Reading mutations in a minibinder for a redoxin domain protein

The target is a redoxin domain protein from Acidobacteriota, possibly a single domain of it, with this sequence: MLVGAAAAADRQAVRADLQPPAERKAAPEFALRDSSGRSVSLKKFRGKVVLLDFWALWCHGCKEEIPWFVEFQRKYGSKGLTVVGVSLDEEGWKVVRPFLAKASIPYRILLGNEATAKKYGTENMPDAFLIDRHGRIAATYVGLVDRGNVEANLRTMLNAD

Its site combines loop residues, including Trp58, Leu88, Glu90 and Thr122 through Met125, with helical residues such as His60, Glu114, Ala117 and Lys118.

The starting binder, 85 residues long, is: NKKLSQEEKEQAAGLKFQMKRVILQIEDEVKDARKSGDKKALQAALTEMIKKYAEFKEKAKKFNQNKETAKILGDLLDKLRKIFN

Its first helix lies across the site. Each mutant is made from, and compared with, the best design so far, called the current lead. Every structure here is predicted, and every statement about binding is inferred from those models rather than measured.

What happens when the binder's first helix takes Glu10Val, Arg21Asn and Leu24His together?

Prediction: Computed binding goes down. In the starting binder, Glu10 rests against target Trp58 and forms a salt bridge with Lys63. Binder Arg21 hydrogen-bonds to the backbone of target Thr122 and touches Glu123, while binder Leu24 meets target Glu114. The mutant cannot be placed reliably on the target, and no single mutation can be blamed.

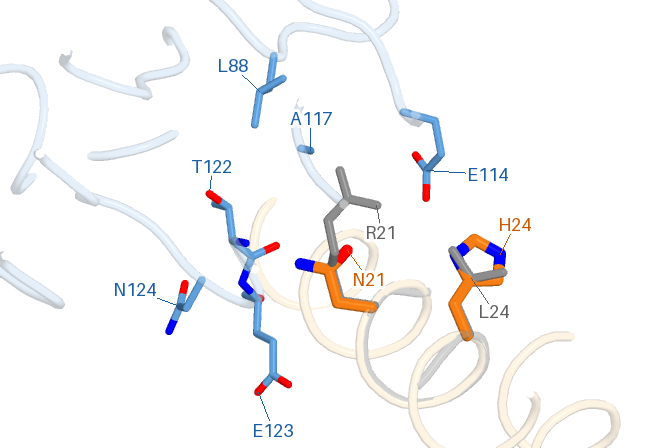
Arg21Asn and Leu24His are overlaid on the earlier pose near target Glu114, Thr122 and Glu123, with old side chains gray, new ones orange and target residues blue. Each close-up shows one of several predicted models, with close polar atoms joined by dashes; only those that persist from model to model count as bonds in the text.

How does the combination of Lys20Thr, Arg21Tyr and Asp28Leu fare on the same helix?

Prediction: It is expected to impair binding. Binder Lys20 and Asp28 ordinarily form salt bridges with target Glu90 and Lys118, respectively. Neutral replacements cannot keep those charge pairs, which may explain the lack of a dependable pose, although Arg21 is lost too.

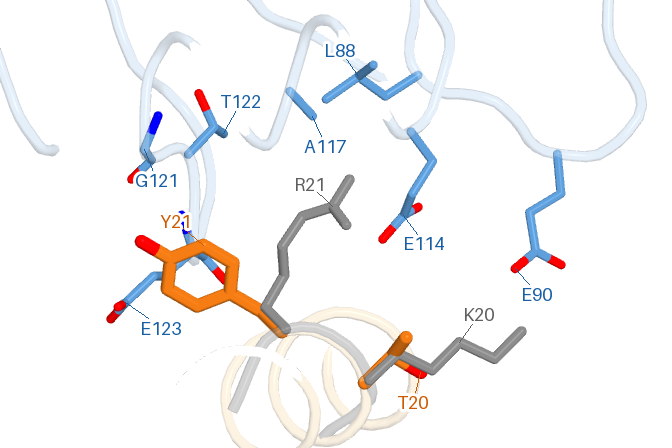
Arg21Tyr and Lys20Thr are superimposed on the earlier pose beside target Glu90, Thr122 and Glu123.

What does Phe17Leu do on its own?

Prediction: It lowers computed binding. Binder Phe17 sits in the middle of the interface, among target Trp58, Leu88, Glu123, Asn124 and Met125. Leucine is also hydrophobic, yet the binder's placement becomes uncertain. This patch probably needs the size and flat face of the ring.

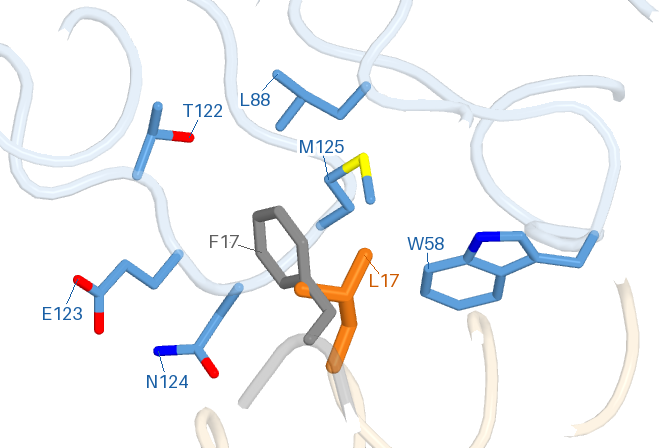
Phe17Leu appears among target Trp58, Leu88 and Met125.

What if Glu10Asn, Phe17Asp and Arg21Lys arrive together?

Prediction: Modelled binding weakens, and no clear bound arrangement emerges. Lysine preserves the charge at binder position 21, but asparagine cannot form the salt bridge to target Lys63. Aspartate also puts a charge where the ring met hydrophobic side chains, a plausible cost that this mutant does not isolate.

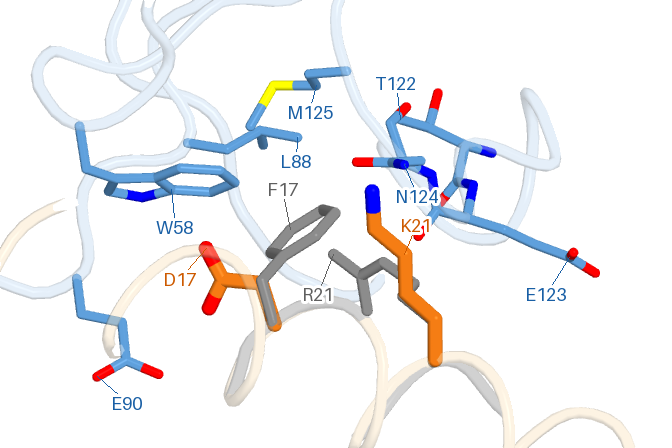
Phe17Asp and Arg21Lys are laid onto the earlier pose near target Trp58, Leu88 and Glu123.

How does the binder respond to Glu10Tyr, Phe17Ala and Gln18His?

Prediction: These mutations are predicted to impair binding, so the starting design remains the current lead. They remove the ring at position 17, the charge paired with target Lys63, and the glutamine that hydrogen-bonds to target Asn124. The modelled complex is too uncertain to show what the replacements do.

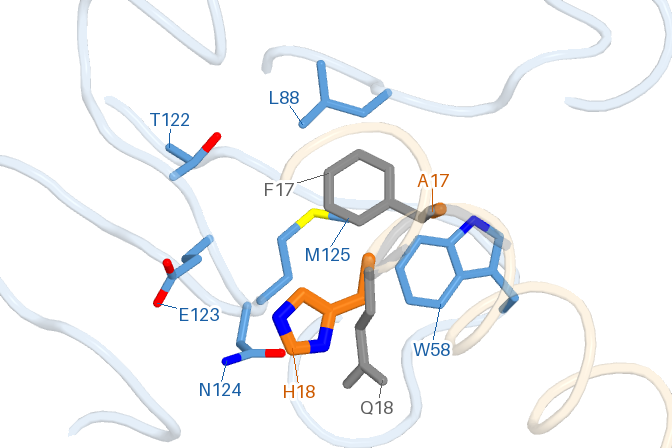
Phe17Ala and Gln18His are shown with target Trp58, Asn124 and Met125.

What follows from Gln25Arg, farther along the first helix?

Prediction: Computed binding goes up sharply, and this mutant becomes the current lead. Binder Gln25 only grazes target Glu123, whereas arginine lies against it and forms a salt bridge. A longer, positively charged side chain appears well suited to reaching this acidic loop residue.

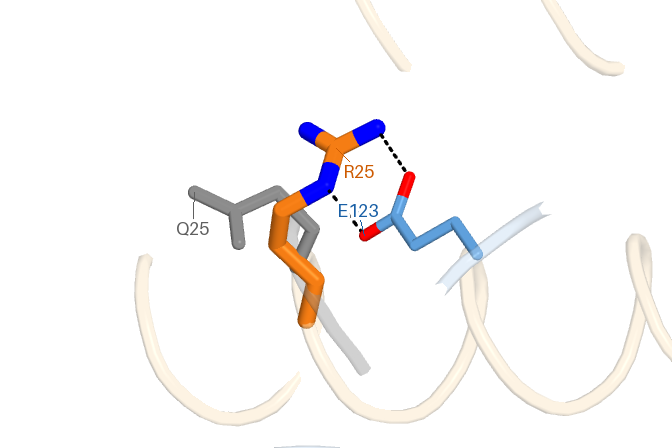
Gln25Arg is shown beside target Glu123.

With Arg25 in place, what is the effect of Glu10Asp?

Prediction: It is predicted to improve binding and is carried forward. The shorter acid stays against target Trp58 but gives up the salt bridge with Lys63. Elsewhere, binder Arg21 gains contact with target Ala117. The helix may settle a little differently, but the contacts do not clearly explain the gain.

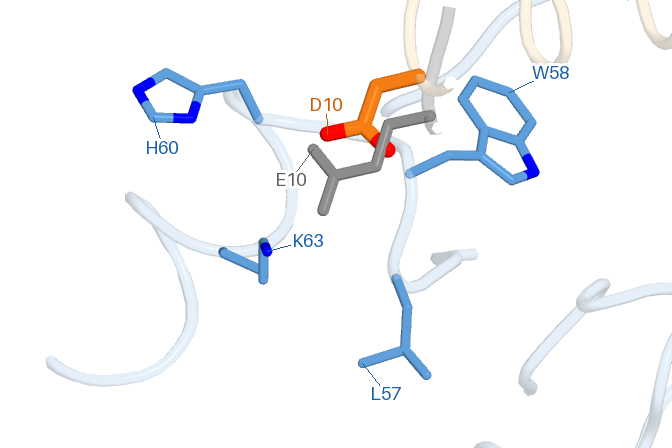
Glu10Asp appears with target Trp58, His60 and Lys63.

What happens when Arg21Asp reverses a charge on the binder?

Prediction: Computed binding falls steeply. In the current lead, Arg21 forms a salt bridge with target Glu114 and leans on Ala117 and Glu123. Aspartate offers less packing surface and is probably repelled by the two glutamates. The mutant has no reliable pose.

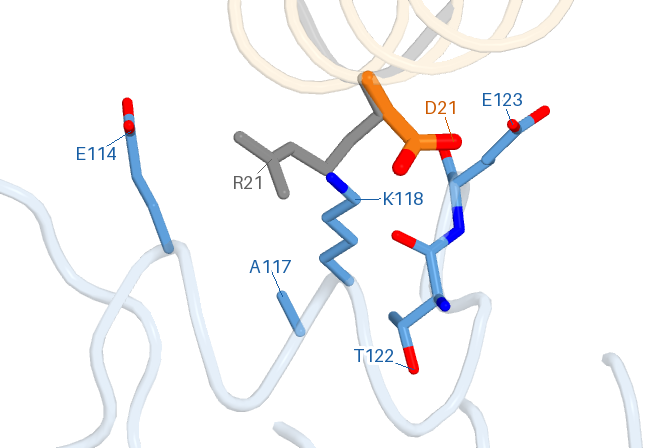
Arg21Asp is overlaid on the earlier pose near target Glu114, Ala117 and Glu123.

Does enlarging a first-helix side chain with Ala13Met change anything?

Prediction: Computed binding stays about level, and alanine is kept. Both side chains rest on target Trp58, and methionine's extra length finds no new partner.

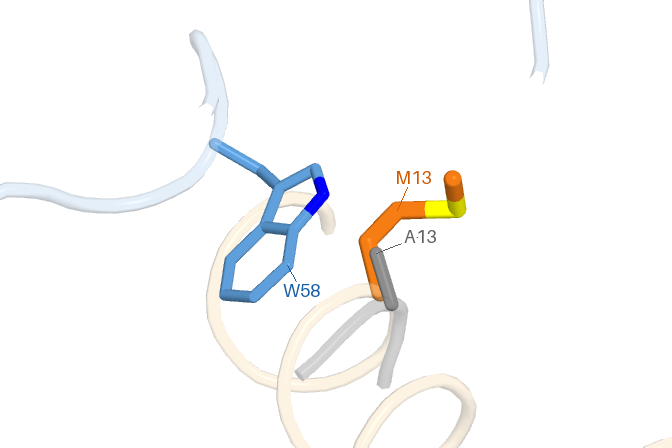
Ala13Met is shown next to target Trp58.

And what about shrinking it with Ala13Gly?

Prediction: Modelled binding drops. Without alanine's methyl group, this position scarcely reaches target Trp58. Glycine also tends to destabilize helices, so either effect could explain why alanine and methionine do better.

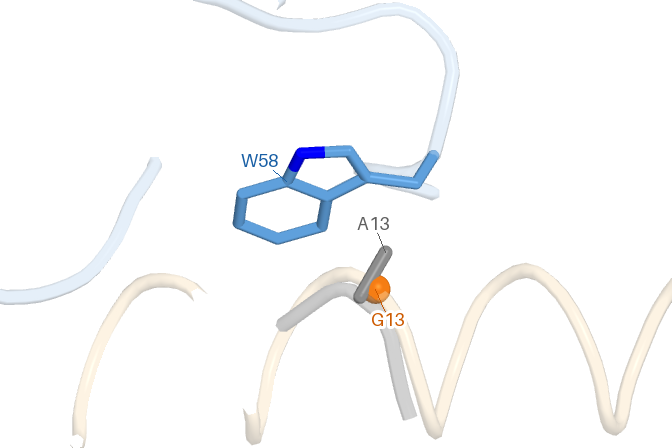
Ala13Gly is shown next to target Trp58.

What comes of combining Phe17Thr, Gln18His and Asp28Gln?

Prediction: The set is expected to impair binding severely. It removes the binder's aromatic contact with target Trp58, Leu88, Glu123 and Met125, changes the residue against Asn124, and loses the salt bridge to Lys118. No trustworthy placement results. Loss of the ring is a likely contributor, given Phe17Leu.

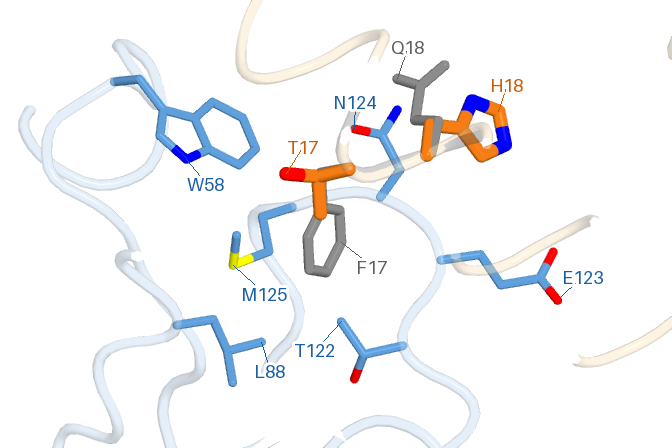
Phe17Thr and Gln18His are superimposed on the earlier pose near target Trp58, Leu88 and Asn124.

On the binder's second helix, what does Lys61Met do?

Prediction: Computed binding is essentially unchanged, and the current lead stands. Neither lysine nor methionine makes a persistent contact with the target here.

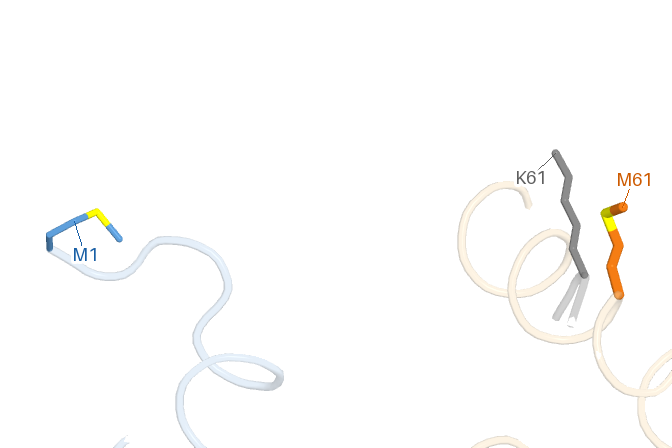
Lys61Met is drawn with target Met1.

How about Glu58Ile, also on the binder's second helix?

Prediction: Modelled binding holds steady, so the mutation is not kept. Neither side chain consistently touches the target, which probably explains why trading an acid for a hydrophobic group matters so little.

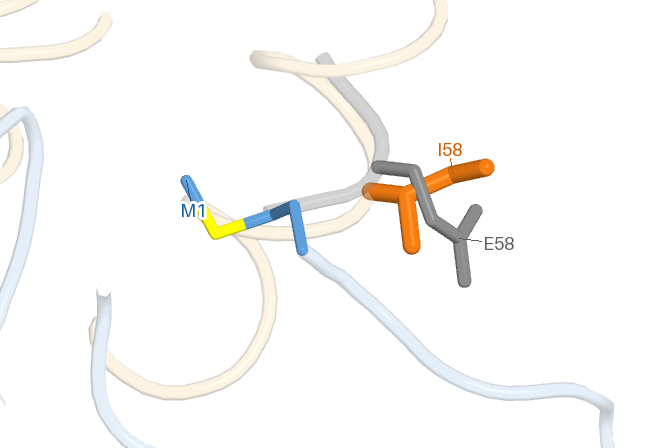
Glu58Ile is drawn with target Met1.

What results from Gln18His and Arg21Val on the first helix, together with Lys59Ala on the second?

Prediction: Computed binding goes up, and all three mutations pass into the current lead. Binder His18 keeps the contact with target Asn124 and adds Glu123. Binder Val21 gives up arginine's salt bridge but nestles against target Glu114, Lys118 and Glu123. Position 59 has no lasting target contact before or after.

Meanwhile, binder Phe17 gains contact with target Glu114 and Ala117, and binder Lys20 also reaches Glu114. A compact valine may let the helix sit closer, though no one mutation can take the credit. Gln18His also appears in two poorer mutants, but both of those lack Phe17.

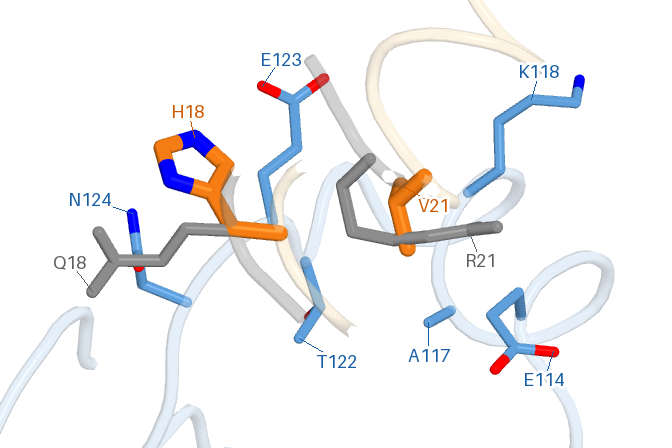
Arg21Val and Gln18His appear with target Glu114, Lys118, Glu123 and Asn124.

From there, what does Val21Gln do?

Prediction: Computed binding goes down by a wide margin, and valine stays. Its fit against target Glu114, Lys118 and Glu123 gives way to an unresolved pose. The carbon stems of these charged residues may prefer a nonpolar neighbor. Arginine could get by through its own long stem and its salt bridge, which glutamine cannot reproduce.

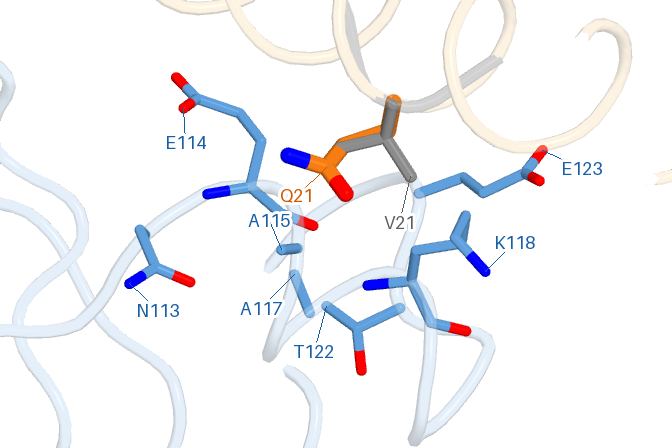
Val21Gln is laid onto the earlier pose beside target Glu114, Lys118 and Glu123.

The best design overall carries Glu10Asp, Gln18His, Arg21Val, Gln25Arg and Lys59Ala. It has a confidently modelled interface and far better predicted binding than the start. Its sequence is: NKKLSQEEKDQAAGLKFHMKVVILRIEDEVKDARKSGDKKALQAALTEMIKKYAEFKEAAKKFNQNKETAKILGDLLDKLRKIFN

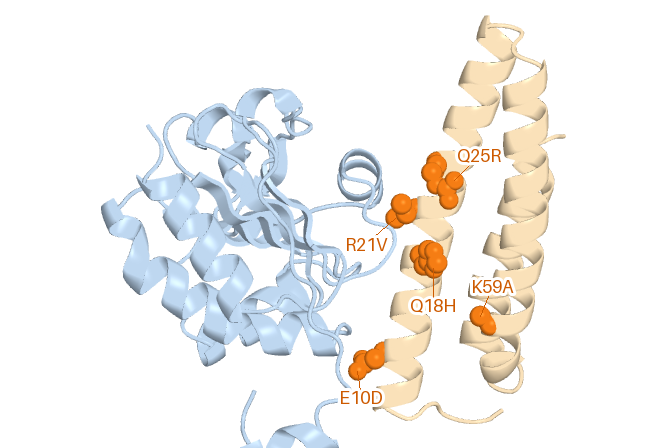
The whole final complex shows the target in pale blue and the binder in pale orange, with side chains that differ from the start as orange spheres.

For this target, the predictions favor an interface carried by the binder's first helix and centered on Phe17, whose ring meets target Trp58, Leu88 and Met125. Binder position 13 needs at least a methyl group against Trp58. Position 10 does better with aspartate than glutamate, and in the final model it also hydrogen-bonds to target His60. Histidine at 18 and a compact, nonpolar valine at 21 are favored as part of a combination, while binder Leu24 lies against target Glu114 and Lys118.

Around this core, the models favor complementary charges, most clearly binder Arg25 against target Glu123. Binder Lys16 and Lys20 pair with target Glu90, and binder Asp28 with target Lys118, though none of these three is tested alone. The predictions argue against replacing Phe17, placing glycine at 13, or placing aspartate or glutamine at 21, and they show no benefit from the hydrophobic swaps at binder positions 58 and 61.